# Fitting a minibinder to a surface of mixed chemistry

A surface that mixes charged and nonpolar groups poses a problem of matching. Nonpolar side chains can gain by being buried, whereas a charge stripped of its water usually needs a partner in return. The target here was a bacterial DNA-binding protein, and the site combined an acid-bearing helix with strands and loops rich in valine and proline.

Target sequence: MAIIREVKAAKLLMGKLAHGADLLEEITKICVDHDIYLGRVEALGAVKKARLGYYNQHVQEYHFYDLNQTLEITTLTGNISIKDGVPVVHAHITLSDKDGHAYGGHLAPGTIIFACEVVIQVLNGPMFERGLDQETGLPLWKMNE

Starting minibinder, 65 residues: NIPRLRREVKRLKRKIRRLEKKYPPDNPLLRKTKRDLGHTMLALGREVIKAEPPKLDLLTFIASQ

Structure prediction before any mutation:
């Protein structure tokens, strides 16, 4: 049932992302610029505003939320893979407000950086290509399909 | 604009397929062409998301191309 492939650590990158940039686009641009096609990412910091996704499994559609407030980035975790030679960053994020309430979801364009520090672990291995998964409607890895 | 960016994506994808038949994955021209595609796809994604209802995300957009 599970499909697992071995990968190996290649290198680690650490950096500071640009103030005012779109968080998802900035990470993706780093992957494009550094030829990163397989890896994982984590980050922390703060955002000026956010846009998060929630996948409605019944209708197989994303629903998006705007959080028009400044928030702490307490956790960002994601993977880096490909579609037709283009790096694709799939990340989820948890944010907190001034009162300690947490909000989380699928990271989407529209989340704007105040300050963000990132770690990217580059991996070597077979390429993980994304494609439509018929069972879920999500763009998952086409492992042996 | 969107039509121009879509044409450039198609052109770059064709070029990559040709280069992959001739060169290994670490070839400088192949890698540069892949970076060009990545930048073009980011630009296209930004324009499409701006023009479409806010139901799209970048992952879903790229995966559908």
């Amino acid at each position: 049932m599970a499909i697992i492939r071995e990968v190996k650590a290649a290198k680690l990158l650490m950096g500071k992302l640009a103030h005012g940039a779109d968080l998802l686009e900035e990470i993706t641009k780093i992957c494009v610029d550094h030829d990163i096609y397989l890896g994982r990412v984590e980050a922390l910091g703060a955002v000026k505003k956010a846009r998060l996704g929630y996948y409605n499994q019944h209708v197989q559609e994303y629903h998006f939320y705007d959080l028009n407030q400044t928030l702490e980035i307490t956790t960002l975790t994601g993977n880096i893979s490909i579609k037709d030679g283009v790096p694709v960053v799939h990340a989820h994020i948890t944010l907190s407000d001034k009162d300690g309430h947490a909000y989380g979801g699928h990271l989407a364009p529209g989340t704007i950086i105040f300050a963000c520090e990132v770690v990217i672990q580059v991996l070597n291995g077979p390429m993980f290509e994304r494609g439509l998964d018929q069972e879920t409607g999500l763009p998952l890895w086409k492992m042996n399909e | 604009n969107i039509p121009r960016l879509r044409r450039e994506v198609k052109r770059l994808k064709r070029k990559i397929r040709r280069l992959e038949k001739k060169y290994p994955p670490d070839n400088p021209l192949l890698r540069k062409t892949k970076r060009d595609l990545g930048h073009t796809m980011l630009a296209l994604g930004r324009e499409v998301i701006k023009a479409e209802p806010p139901k799209l995300d970048l992952l879903t957009f790229i995966a559908s191309q």

All structures and binding outcomes described here were computed, not measured. Each trial made one mutation in the best design so far, called the incumbent, and was judged against it.

## Helix 2 and the loop that follows it

In trial 1, R35F in the binder was expected to lower affinity for the target sharply. Binder R35, in helix 2, had lain against target V32, D33 and D35, forming a salt bridge with D35. With phenylalanine, the complex could not be modelled reliably. A neutral ring cannot pair with a carboxylate, which may account for the loss, and the mutation was discarded.

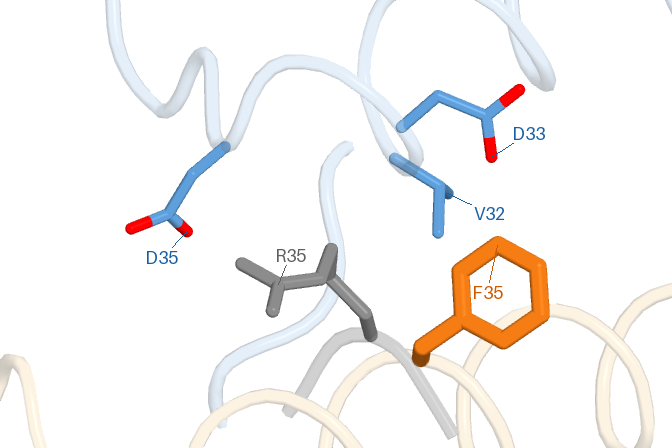
R35F beside target V32, D33 and D35, with the old side chain gray, the new one orange and the target's residues blue. In every panel, a dashed line is a polar contact in that particular model; the description keeps to bonds found in a majority of the models.

In trial 2, P53G was likely to benefit binding relative to the incumbent, and it was kept. Neither proline nor glycine at this binder loop position touched the target consistently, so contacts did not explain the gain. Glycine permits backbone angles that proline forbids, and perhaps let the loop settle more comfortably.

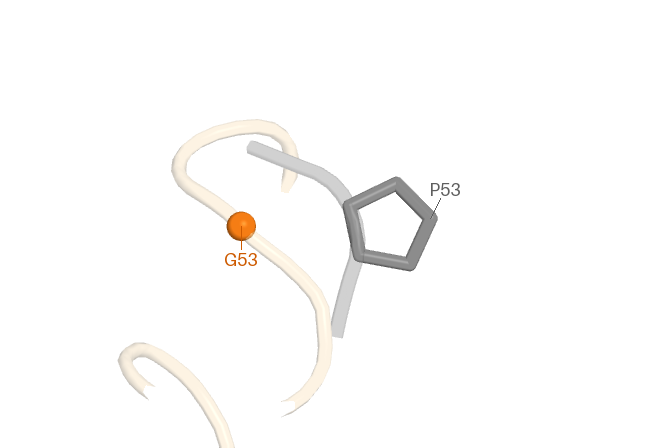
P53G, with no target residue near enough to be drawn.

Trial 3 made R31Y, and its predicted binding outlook was strongly negative. Binder R31, in helix 2, had rested against target D35 and Y37 and formed a salt bridge with D35. Tyrosine replaced a flexible cation with a rigid, neutral ring, but no trustworthy binding geometry emerged to show what went wrong. The incumbent kept arginine.

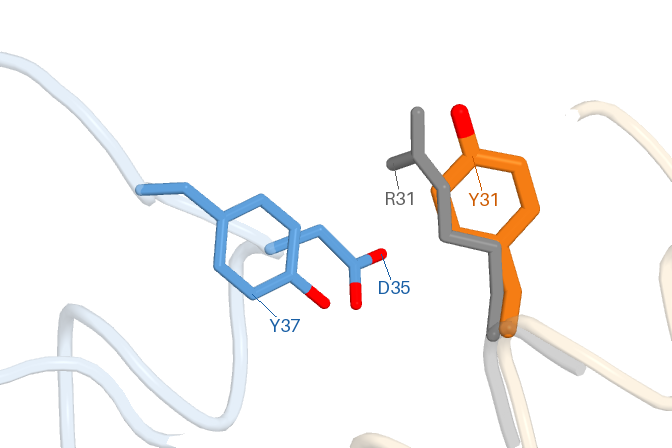
R31Y near target D35 and Y37.

In trial 4, R31F was expected to weaken binding, and it too was dropped. The phenylalanine still touched target D35 but lacked both the salt bridge and the contact with Y37. Either the missing charge or the ring's shape could have been responsible. The contacts did not reveal why tyrosine had fared worse still.

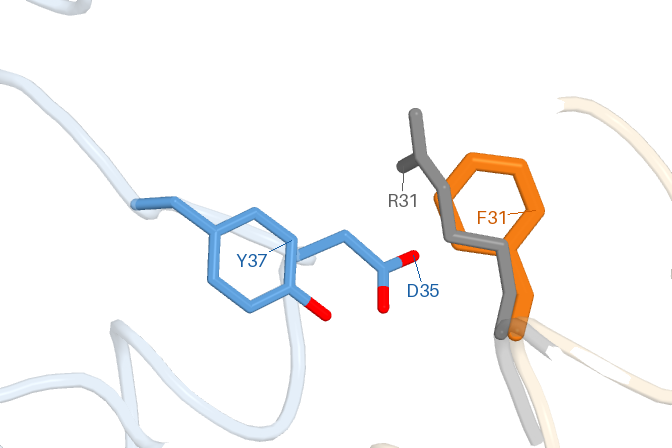
R31F with target D35 and Y37.

## The loop and helix 3

In trial 5, L56F was likely to improve on the incumbent's binding, and it was carried forward. Binder L56, in the loop, had made a backbone hydrogen bond to target R51. Phenylalanine preserved that bond and added packing against target P109. Aromatic faces sit well on proline rings, a plausible source of the gain. Elsewhere, the salt bridge from binder R31 to target D35 disappeared in this model.

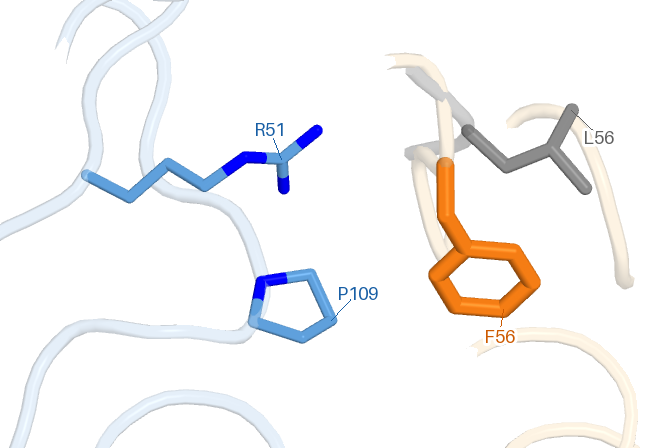
L56F beside target R51 and P109.

For A63V in trial 6, the binding outlook was computed to be positive, and this design became the incumbent. Binder A63, in helix 3, had reached only target P139. Valine also packed against K83, R130 and G131, and its backbone formed a hydrogen bond with K83. Lysine and arginine have hydrocarbon stems beneath their charged tips, so the added methyl groups probably found nonpolar surface that alanine had left uncovered.

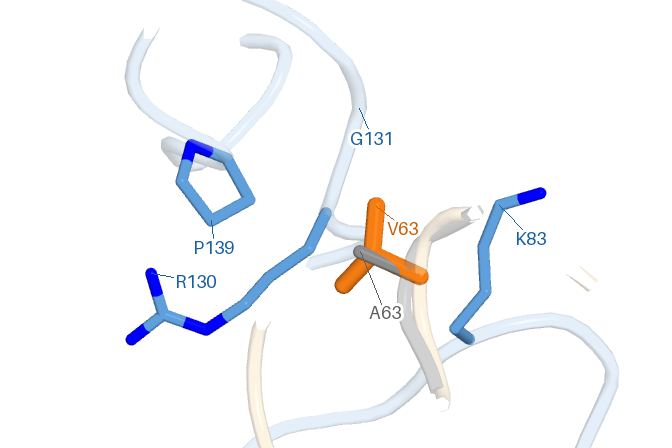
A63V among target K83, R130, G131 and P139.

In trial 7, V63D was expected to reduce affinity, and valine was retained. An acid might seem a natural partner for target K83 and R130, yet aspartate held no persistent contact with the target. The valine's packing and backbone hydrogen bond were lost, and new packing between binder R46 and target E25 did not compensate. The carboxylate presumably preferred water to this patch.

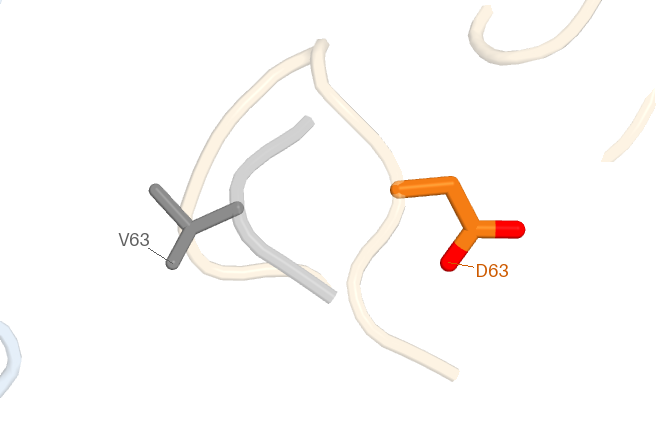
V63D, with the old binder superimposed on the new pose and no target residue close enough to appear.

## Along helix 2

In trial 8, R31L was likely neutral for binding relative to the incumbent, and it was not adopted. In the incumbent's model, binder R31 again formed its salt bridge with target D35. Leucine gave that up but touched both D35 and Y37, while the backbone hydrogen bond from binder V63 to target K83 vanished. The charge at position 31 therefore seemed dispensable, and the earlier aromatic substitutions more probably suffered from their shape.

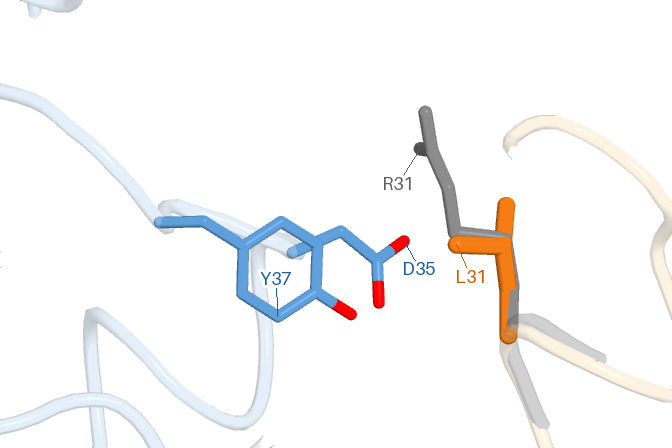
R31L next to target D35 and Y37.

Trial 9 introduced R35V, with a predicted binding outlook far below the incumbent's. Binder R35 had packed against target V32 and D33 and paired with D35, whereas valine only grazed V32 and D35. Binder K34 also lost target Y37, and binder V63 lost its packing and hydrogen bond with target K83. Since both a large and a small nonpolar residue had fared badly here, arginine's combination of reach and charge appeared important, and it stayed.

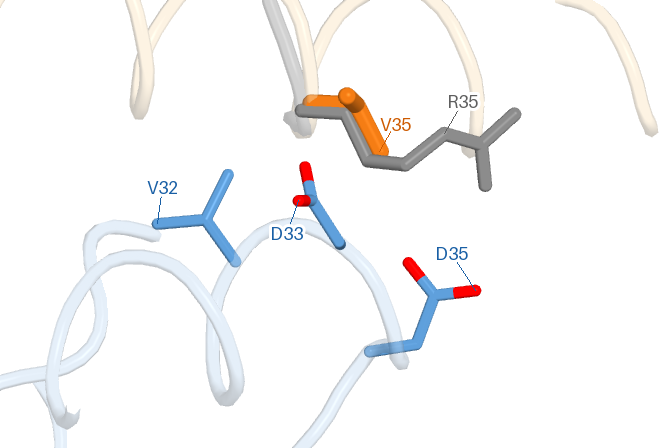
R35V facing target V32, D33 and D35.

In trial 10, M41F was expected to lower affinity, and it was set aside. Methionine and phenylalanine at this helix 2 position both packed against target V86, so the ring won no new partner. Binder V63 lost its packing and hydrogen bond with target K83, which binder I62 now touched. The rigid ring may have nudged helix 3 where flexible methionine had fitted without strain.

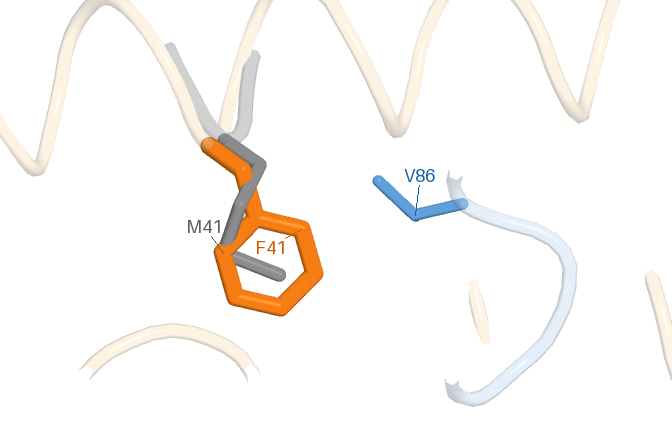
M41F against target V86.

In trial 11, I49F was likely beneficial for binding, and it entered the incumbent. Binder I49, in helix 2, had touched only target P109, while phenylalanine extended to R51 and G110 as well. A flat ring can lie over proline and the exposed backbone of glycine, and can interact favorably with arginine. That broader coverage probably explained the improvement.

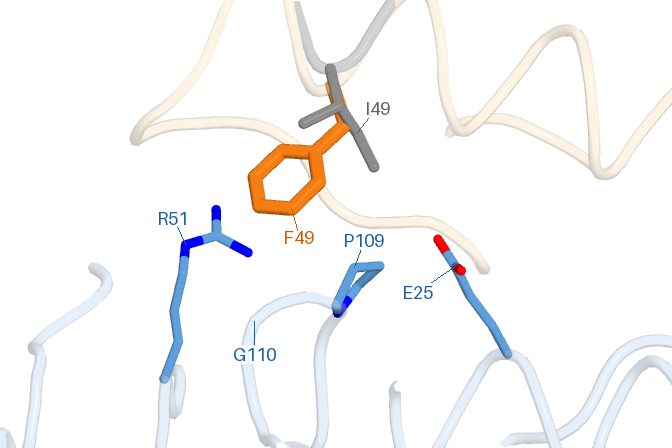
I49F with target E25, R51, P109 and G110.

## The packing faces of helices 2 and 3

The computed binding outlook for V63Q, in trial 12, was negative, and the mutation was not kept. Glutamine retained valine's contacts with target K83, G131 and P139 but lost R130. Nearby, binder T60 gained target Y62 and P139, and binder I62 gained K83, while binder K34 lost target G85. A long, polar side chain seemed a poorer match for this patch than compact valine.

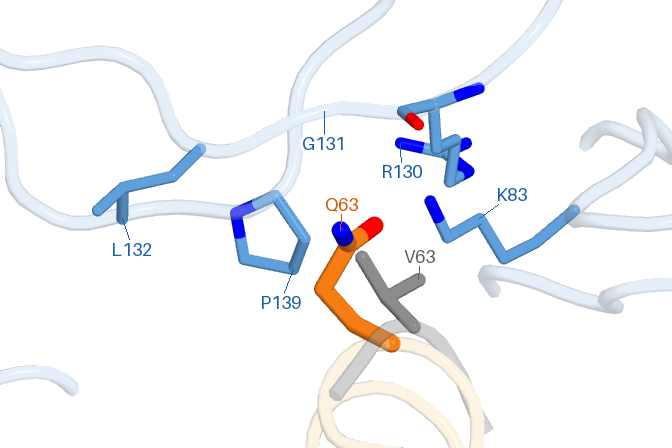
V63Q among target K83, R130, G131, L132 and P139.

In trial 13, V63L was also expected to weaken binding, leaving the incumbent unchanged. Leucine touched the same target residues as valine, and binder T60 and I62 gained contacts with target P139 and K83, respectively. The contacts alone thus did not explain the decline. Taken with alanine, aspartate and glutamine, the result suggested that position 63 needed a particular size and shape as well as nonpolar character.

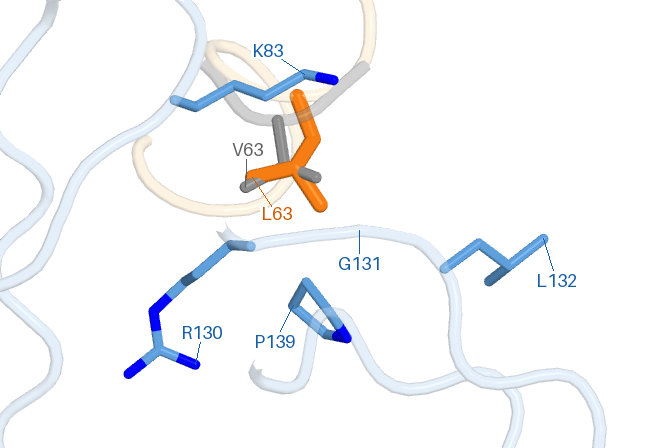
V63L surrounded by target K83, R130, G131, L132 and P139.

In trial 14, L42T was likely to be highly detrimental to binding, and leucine remained. Binder L42, in helix 2, had packed against T28 and K29 on the target's helix. Threonine kept K29 but traded T28 for E25, and binder K34 lost target G85. Being shorter and more polar, threonine probably covered this surface less well, and its lower helix propensity may have added to the cost.

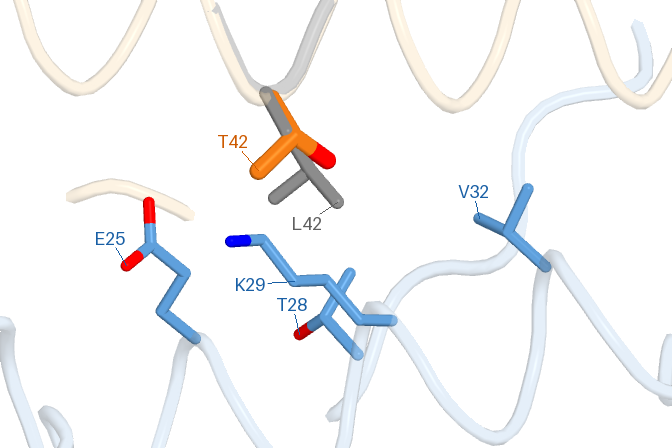
L42T opposite target E25, T28, K29 and V32.

Trial 15 made F49V, whose predicted binding outlook was negative, so phenylalanine was kept. The ring had covered target R51, P109 and G110, but valine maintained no contact with the target. Phenylalanine had now outperformed both isoleucine and valine, suggesting that position 49 needed reach and a broad face.

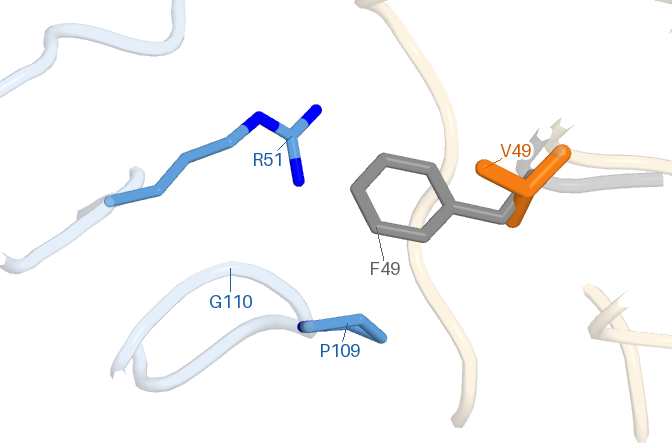
F49V near target R51, P109 and G110.

In trial 16, L59F was expected to leave affinity about the same, and the incumbent stood. Binder L59, in helix 3, had packed against target V88, H90, R130 and P139. Phenylalanine retained these and added H106, while binder T60 gained target Y62 and P139 and binder V63 gained target V88. The position evidently had room for a ring, but the extra contacts brought no clear predicted benefit.

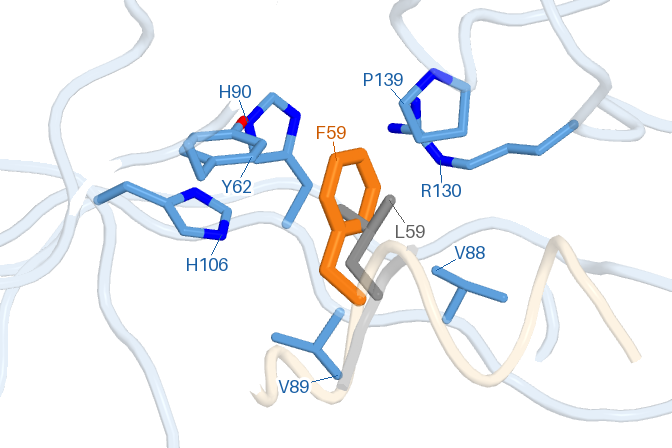
L59F among target Y62, V88, V89, H90, H106, R130 and P139.

## The whole interface

The best design combined P53G/L56F/A63V/I49F. It was predicted to bind far better than the starting design, and its interface was modelled with confidence.

Its sequence: NIPRLRREVKRLKRKIRRLEKKYPPDNPLLRKTKRDLGHTMLALGREVFKAEGPKFDLLTFIVSQ

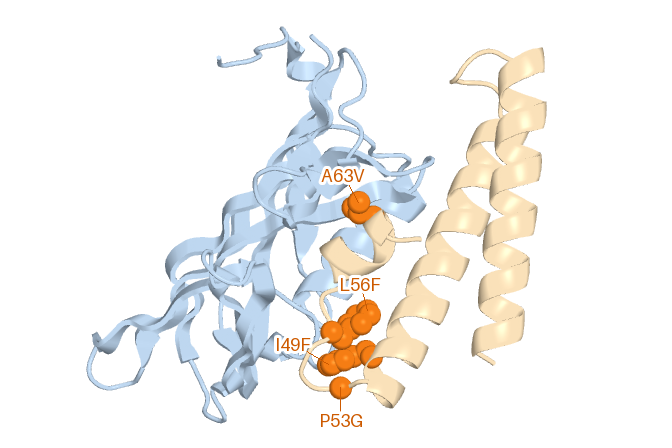
The final complex, with the target pale blue, the binder pale orange and the side chains that differ from the start as orange spheres.

Against the target's acid-bearing helix, the predictions favored binder R35 paired with target D35, and binder L42 on target T28 and K29. The tested replacements at both positions carried large predicted penalties. Around target P109, they favored phenylalanine at binder positions 49 and 56, with glycine at 53 in the loop. Helix 3 did best with compact valine at 63 and accepted either leucine or phenylalanine at 59.

Other modelled contacts were never tested by mutation. These included salt bridges from binder K13 and R46 to target D84 and E25, hydrogen bonds from binder H39 and D57 to target D33 and H106, and packing by binder L37, L58 and I62.

The predictions argued against aromatic rings at binder positions 31 and 41, nonpolar substitutes at 35, threonine at 42, small side chains at 49, and acidic or longer ones at 63. Overall, they favored keeping the charge pair at binder position 35 and matching each nonpolar side chain to the shape of the surface beneath it.